How can a binder grip a surface where greasy and charged side chains lie side by side, with loop backbone close at hand? This was the problem posed by a site on the integration host factor-like helix-two turn-helix domain-containing protein from Streptomycetaceae. The binder was a 120-residue nanobody with the usual binding loops, CDR1, CDR2 and CDR3.

The target sequence: MALPALTAEVRAEAVKKAAAVRKERGEILAQLKDGKVSLKEVLEREGTVVGKVYVRRLLESMPGIGKVRAAQLLDELEISESRRVQGLGARQKERLLELFTPAA

The starting nanobody: QVQLVESGGGMVQPGGSLRLSCAASGFIFGIHHMSWVRRAPGKGPEWVSDILAFIGLTYYADSVKGRFTISRDNAKNTLYLQMNSLKPEDTALYYCVKQKLGRRRDFDSWGQGTQVTVSS

Co-folded model of the target and the binder:
Amino acid sequence: MALPALTAEVRAEAVKKAAAVRKERGEILAQLKDGKVSLKEVLEREGTVVGKVYVRRLLESMPGIGKVRAAQLLDELEISESRRVQGLGARQKERLLELFTPAA
Amino acid sequence: QVQLVESGGGMVQPGGSLRLSCAASGFIFGIHHMSWVRRAPGKGPEWVSDILAFIGLTYYADSVKGRFTISRDNAKNTLYLQMNSLKPEDTALYYCVKQKLGRRRDFDSWGQGTQVTVSS
Repeated sequence: MALPALTAEVRAEAVKKAAAVRKERGEILAQLKDGKVSLKEVLEREGTVVGKVYVRRLLESMPGIGKVRAAQLLDELEISESRRVQGLGARQKERLLELFTPAA
Repeated sequence: QVQLVESGGGMVQPGGSLRLSCAASGFIFGIHHMSWVRRAPGKGPEWVSDILAFIGLTYYADSVKGRFTISRDNAKNTLYLQMNSLKPEDTALYYCVKQKLGRRRDFDSWGQGTQVTVSS
């Protein structure tokens, strides 16, 4: 075999893994929306579950933030509509945290 | 052009109340944290209160806690300060202040101020 090929078993396993990731991602974002986890906790999470989430989607999952305010924030922060969480620099993460979790 | 226009100041006896308003324009009000800062005669600026854009959390200087209430109406682009149980020490020029996005208490725009005078 020159290259690995997708078999029915490999394809089925990939579908199961994708579904599991979507479920976990949905649960984390719902917890963020409900205030059960902080943005800091979510941004500290490693891996692709959060890392591949669009920043717009993450903002829309903050309590009280809809599509309009999320878009305004991205524009003001100069963050592309296509930016994913894993593409955020440390400075950008710090700005987001200051916006939603100010030091008391 | 950011504009912050305060109103509602005036003269009042100790124990009285006033409500300050700040009309905001030239920026996206609903995503910025806002503050009130005051300057008493012969003194430097003193931070009075913050209100956050998204969570609605409020913070107060110890000297005004329990007497002042900050609020905002994002639909009207207006910031408020309800001042109760006023004391002569509250006499000052009160400024509506915009914070830089993502920078806590980094003030980048100030109104002209509205005078509050509390005299016996």

All structures and binding effects were predicted from computer-built interfaces, and none was measured. Numbering runs sequentially along each chain and follows no antibody scheme. Every mutation was made on the best nanobody so far, called the baseline, and residues belong to the nanobody unless assigned to the target.

The first design changed isoleucine 28 to threonine in CDR1 and phenylalanine 54 to isoleucine in CDR2. Ile28 had rested on the target's Gln72 and Glu76, and Phe54 among its Ile65, Arg69, Leu73, Leu99 and Phe100. With both in place, the binder was predicted to underperform the baseline. No reliable binding geometry emerged, so contacts could not explain the loss.

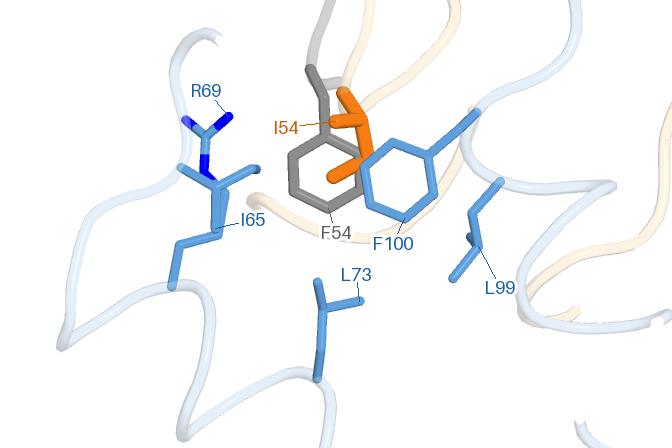
Phenylalanine 54 to isoleucine, with the old side chain gray, the new one orange, and target Ile65, Arg69, Leu73, Leu99 and Phe100 blue. These views use one predicted model apiece and draw its polar contacts as dashes; the text follows the consensus of the predictions, so the two can differ.

The second design changed phenylalanine 54 to isoleucine alone, removing the ring from that largely hydrophobic patch. My read of the prediction was probably no real difference, and the baseline stayed. The binder's placement was again uncertain, but the comparison suggested that Thr28, alone or in combination, had caused the earlier loss.

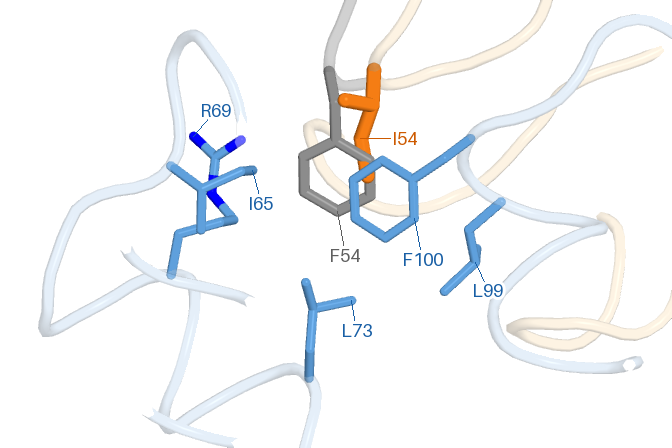
Phenylalanine 54 to isoleucine, among target Ile65, Arg69, Leu73, Leu99 and Phe100.

Next came isoleucine 31 to valine in CDR1 and arginine 104 to tyrosine in CDR3. Ile31 had touched the target's Gln72, Leu73 and Glu76, while Arg104 hydrogen-bonded to the backbone of target Ala103. In the model, the change seemed to hurt. Without a dependable structure, neither mutation could be singled out.

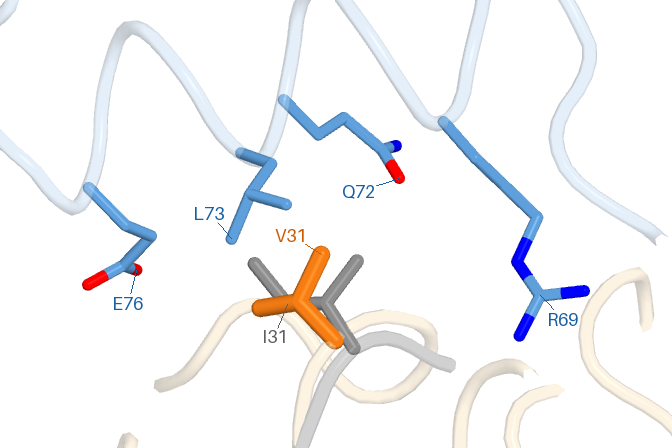
Isoleucine 31 to valine, beside target Arg69, Gln72, Leu73 and Glu76.

Another design changed isoleucine 31 to histidine, against that same helix, and leucine 101 to histidine in CDR3. Leu101 had lain against the target's Leu73, Glu76, Leu77 and Leu99, its backbone hydrogen-bonding to target Arg95. Assessed computationally, the binder underperformed the baseline. Its position was unresolved, though polar rings may have been poor partners for the target's leucines.

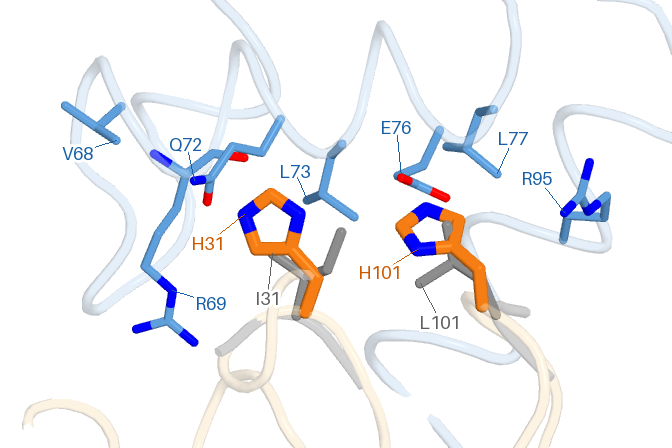
Leucine 101 to histidine and isoleucine 31 to histidine, overlaid on the baseline's pose near target Gln72, Leu73, Glu76, Leu77 and Arg95.

Isoleucine 31 to histidine was then paired with phenylalanine 54 to isoleucine, replacing residues that both touched target Leu73. The computed result for binding was a loss relative to the baseline. There was no trustworthy geometry to inspect, but since Ile54 alone had been tolerated, suspicion fell on His31.

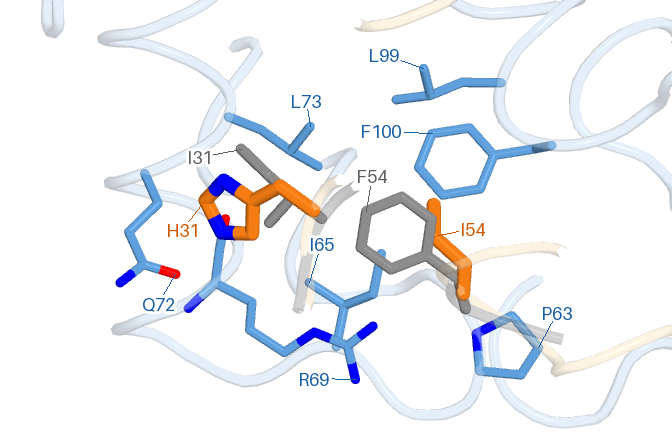
Phenylalanine 54 to isoleucine and isoleucine 31 to histidine, overlaid on the baseline's pose near target Ile65, Arg69, Gln72, Leu73 and Phe100.

The sixth design changed leucine 52 to glutamine in CDR2, where the leucine had leaned on target Pro102. Summed up briefly, the prediction was far better, and Gln52 entered the baseline. It hydrogen-bonded to the backbone of target Thr101, while Ile31, Ile55 and Tyr59 gained contact with the target's Arg69, Thr101 and Ala103, respectively. Backbone hydrogen bonds from Gly30 and Ala53 to target Arg69 disappeared. Removing a bulky hydrophobe beside polar backbone may have let the whole interface settle differently.

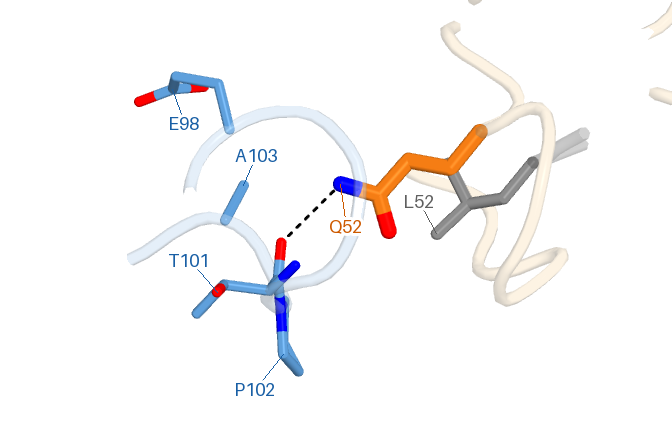
Leucine 52 to glutamine, near target Glu98, Thr101, Pro102 and Ala103.

Isoleucine 28 to phenylalanine followed, with glycine 102 to aspartate in CDR3. Ile28 had contacted the target's Gln72 and Glu76, and Gly102 only grazed its Glu94, Arg95, Glu98 and Leu99. With these in place, the modelled binder appeared weaker than the baseline. Phe28 kept only target Gln72. Asp102 made a salt bridge to target Arg95, but Leu101 lost its backbone bond to that arginine, and His33 in CDR1 let go of target Glu98 and Leu99. The new charge pair apparently did not repay the disruption.

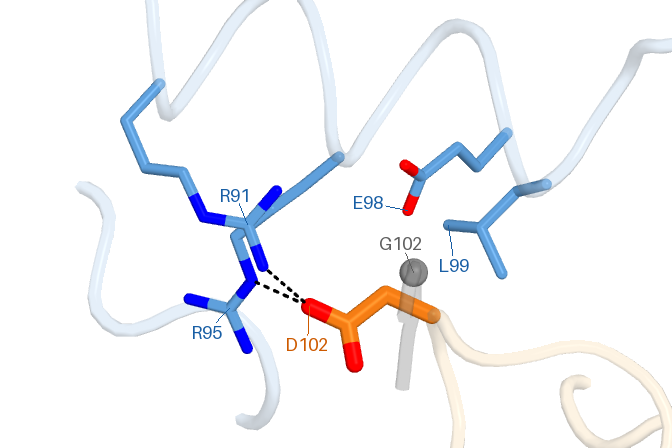
Glycine 102 to aspartate, near target Arg91, Arg95, Glu98 and Leu99.

The eighth design changed isoleucine 55 to tyrosine, at a CDR2 position lying along target Phe100, Thr101 and Pro102. I read this one as a probable loss in predicted affinity. Tyr55 kept target Phe100 and reached target Pro63, without a hydrogen bond, while Phe54 lost contact with target Arg69. In this setting, the larger ring may have surrendered more useful packing than it supplied.

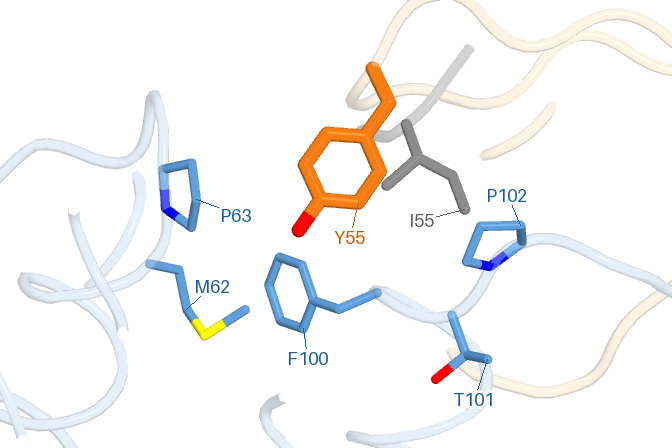
Isoleucine 55 to tyrosine, among target Pro63, Phe100, Thr101 and Pro102.

Leucine 57 to valine in CDR2 came with arginine 103 to serine in CDR3. Leu57 had rested on target Pro102, and Arg103 had brushed target Arg95. The change seemed to do nothing to predicted binding and was not kept. Val57 had no consistent contact, and Ser103 merely skimmed target Glu98, suggesting that neither original contact had mattered much.

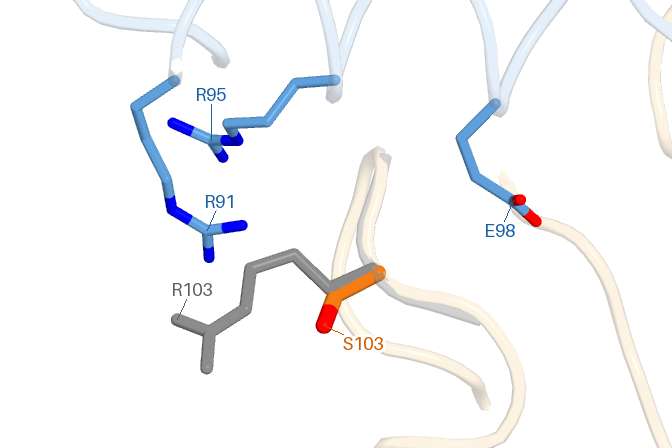
Arginine 103 to serine, near target Arg91, Arg95 and Glu98.

The tenth design changed histidine 32 to tyrosine in CDR1 and aspartate 106 to glutamate in CDR3. His32 had scarcely reached target Glu76, and Asp106 had no regular partner on the target. When assessed, the binder was predicted to outperform the baseline, and both mutations were carried forward. Tyr32 hydrogen-bonded to target Glu76, whereas Glu106 remained unengaged. A longer side chain offering a hydroxyl to the carboxylate was the likelier explanation, although it was not tested alone.

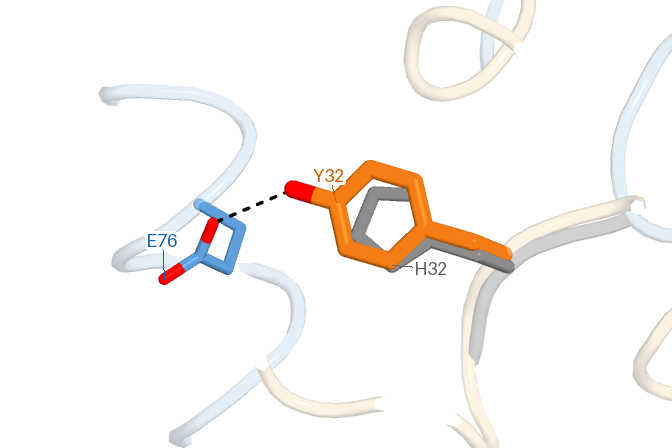
Histidine 32 to tyrosine, beside target Glu76.

Isoleucine 55 to tyrosine was next combined with leucine 57 to tyrosine. Both old residues had touched target Pro102, and Ile55 also met target Phe100 and Thr101. For binding to the target, the computed result was a gain, and both tyrosines joined the baseline. Tyr55 lay against the target's Pro63 and Phe100 and now hydrogen-bonded to that proline's backbone. Tyr57 covered target Pro102, while Phe54 lost target Leu99. Aromatic rings often sit well on prolines, which may have helped. Since Tyr55 alone had fared worse, its value probably depended on context, including Tyr57 or the updated baseline.

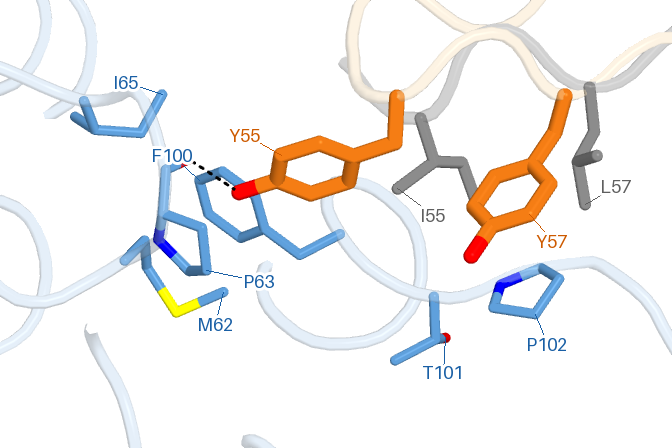
Isoleucine 55 to tyrosine and leucine 57 to tyrosine, near target Pro63, Phe100, Thr101 and Pro102.

The twelfth design changed leucine 101 to phenylalanine, where the leucine now sat against target Glu76, Leu77 and Leu99. In a word, the prediction was worse. Phe101 kept those neighbours and the backbone bond to target Arg95, and added target Leu73, but Ile28 lost target Glu76. The contacts gave no clear explanation, though the ring may have been too bulky.

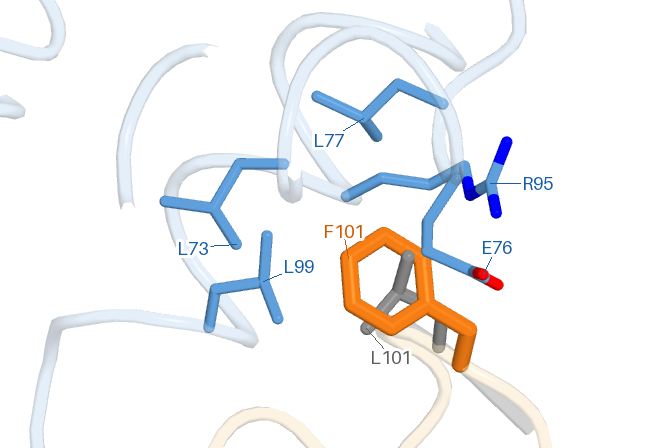
Leucine 101 to phenylalanine, among target Leu73, Glu76, Leu77, Arg95 and Leu99.

Glycine 30 to aspartate in CDR1 was tried with glutamine 52 to threonine. Gly30 had lightly touched target Arg69, and Gln52 had bonded to the backbone of target Thr101. With the pair in place, the binder appeared to fall short of the baseline in the model. Asp30 formed a salt bridge with target Arg69, while Thr52 made no lasting contact. Either mutation could have been responsible, and an exposed salt bridge often earns little because both charges must shed water.

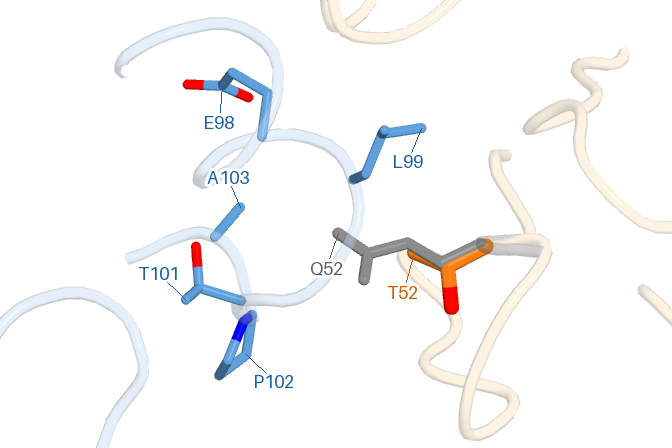
Glutamine 52 to threonine, near target Glu98, Thr101, Pro102 and Ala103.

Histidine 33 to methionine was then combined with leucine 101 to phenylalanine. His33 had hydrogen-bonded to the backbone of target Glu98 and, like Leu101, touched target Leu99. My reading was a probable large loss in computed affinity. Phe101 made the same contacts as it had alone, but Met33 hardly reached target Glu98. The steeper drop suggested that the histidine's hydrogen bond and packing both had a role that methionine could not fill.

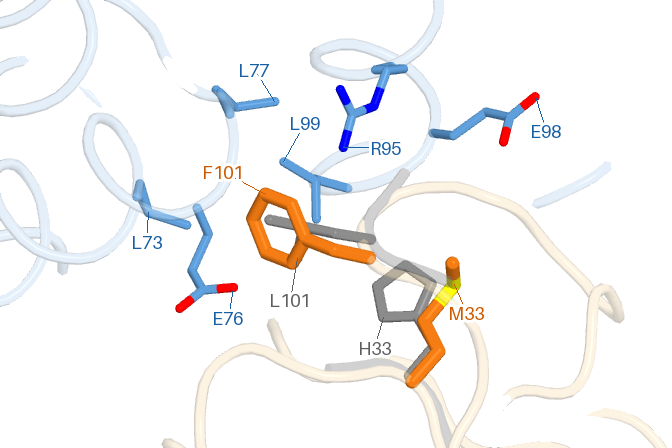
Leucine 101 to phenylalanine and histidine 33 to methionine, near target Leu73, Leu77, Glu98 and Leu99.

The fifteenth design changed glycine 102 to tyrosine, where the glycine had skirted the target helix around Arg95 and Glu98. The change seemed to hurt predicted binding badly. Tyr102 leaned on target Arg95, but Tyr55 lost its bond to target Pro63, and His33 switched its backbone partner from target Glu98 to Leu99. Together with the aspartate design, this suggested that a side chain here pushed other contacts out of register.

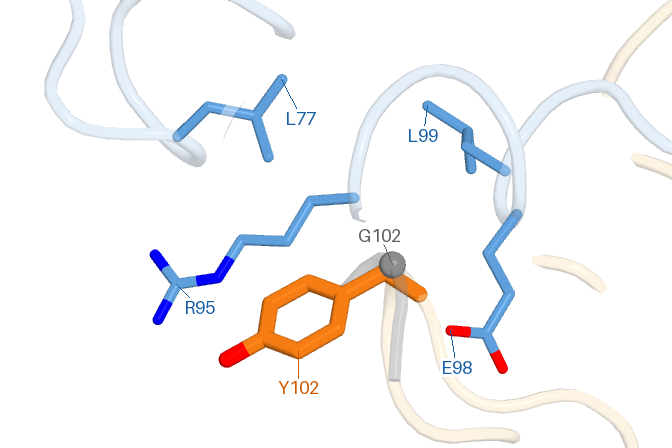
Glycine 102 to tyrosine, near target Leu77, Arg95, Glu98 and Leu99.

Tyrosine 55 to histidine came with arginine 104 to leucine. Tyr55 had spanned the target's Pro63 and Phe100, and Arg104 now lay along its Glu98 and Ala103. On assessment, the modelled binder fell far below the baseline. His55 touched target Phe100 and bonded to its backbone but abandoned target Pro63, while Leu104 kept only target Ala103. Shorter reach at 55 and lost positive charge near target Glu98 were both plausible causes.

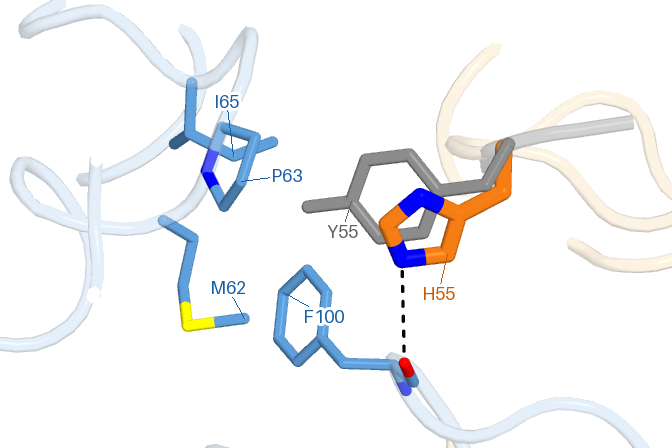
Tyrosine 55 to histidine, near target Met62, Pro63, Ile65 and Phe100.

Another design changed isoleucine 31 to asparagine and tyrosine 32 to lysine. Ile31 had fitted against the target's Arg69, Leu73 and Glu76, and Tyr32 had bonded to that glutamate. Predicted binding came out as a loss relative to the baseline. Yet Asn31 still touched target Leu73 and hydrogen-bonded to target Arg69 and Glu76, and Lys32 made a salt bridge to the latter. These polar links may not have covered the cost of displacing water and giving up hydrophobic surface.

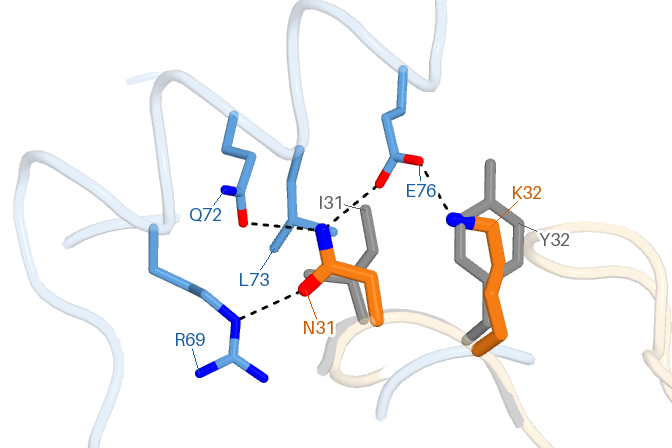
Isoleucine 31 to asparagine and tyrosine 32 to lysine, beside target Arg69, Gln72, Leu73 and Glu76.

Glutamine 52 to alanine removed the amide that bonded to the backbone of target Thr101. My one word for this prediction was neutral, and Gln52 stayed. Ala52 had no stable contact, while Tyr57 gained one with target Thr101. The hydrogen bond therefore looked dispensable or replaceable, and the earlier gain may have owed more to losing leucine than to acquiring glutamine.

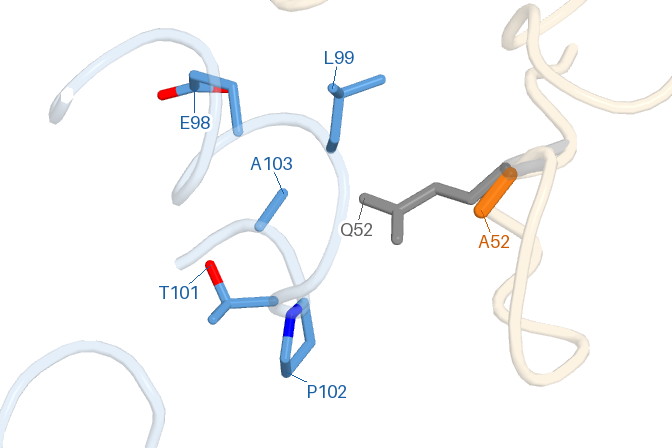
Glutamine 52 to alanine, near target Glu98, Thr101, Pro102 and Ala103.

Isoleucine 31 to glutamine was paired with glutamine 52 to phenylalanine. Ile31 had met the target's Arg69, Leu73 and Glu76, and Gln52 its Thr101 backbone. With both in place, the binder was predicted to trail the baseline by a wide margin. Phe52 pressed on target Thr101 and Pro102, but Gln31 missed target Glu76, and Ile28 lost target Gln72 and Glu76. A polar residue at 31 and a bulky hydrophobe at 52 may each have contributed.

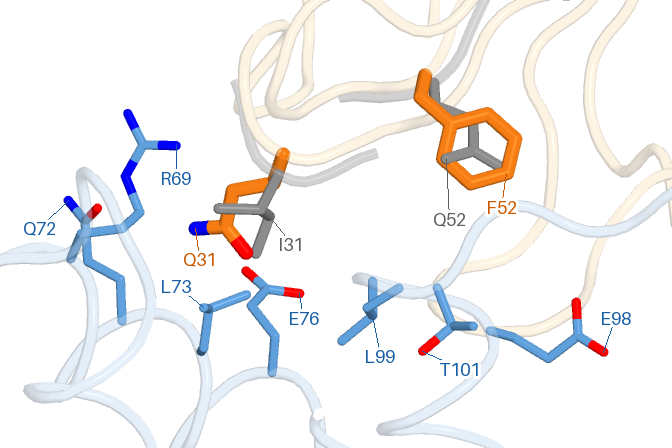
Isoleucine 31 to glutamine and glutamine 52 to phenylalanine, near target Arg69, Gln72, Leu73, Glu76 and Thr101.

The best design overall was the eleventh, carrying histidine 32 to tyrosine, leucine 52 to glutamine, isoleucine 55 to tyrosine, leucine 57 to tyrosine and aspartate 106 to glutamate. Its interface was modelled with confidence, and its predicted binding was far better than the starting nanobody's.

Its sequence: QVQLVESGGGMVQPGGSLRLSCAASGFIFGIYHMSWVRRAPGKGPEWVSDIQAFYGYTYYADSVKGRFTISRDNAKNTLYLQMNSLKPEDTALYYCVKQKLGRRREFDSWGQGTQVTVSS

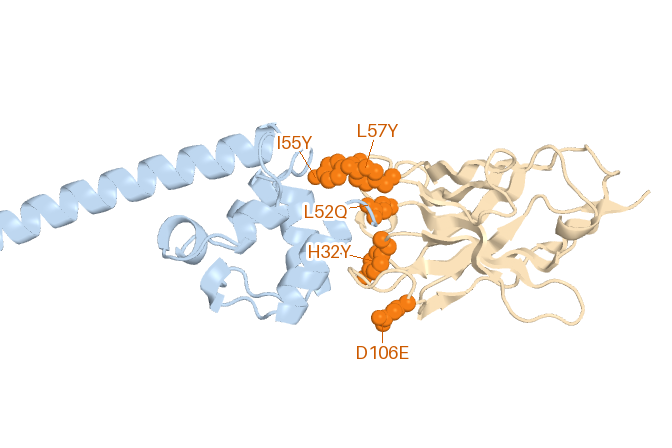
The final complex, with the target pale blue, the nanobody pale orange and the mutated side chains as orange spheres.

Taken together, the predictions favored a hydrophobic centre with well-placed hydrogen bonds around it. Aliphatic Ile28, Ile31 and Leu101 covered the target helix from Gln72 to Leu77, beside Phe54, where isoleucine was tolerated but left the geometry uncertain. Tyr32 bonded to target Glu76, His33 to the backbone of target Glu98, and Tyr59 to that of target Ala103, with Arg104 alongside. Tyrosines at 55 and 57 were favored as a pair against the target's Pro63 and Pro102. Position 52 did best with glutamine or alanine, and position 102 with glycine.

The predictions argued against bulky hydrophobes at 52, phenylalanine at 101, side chains at 102, polar replacements at 31 and giving up His33. Designs that added salt bridges were all predicted to bind less well, so a new contact was best judged together with whatever it displaced.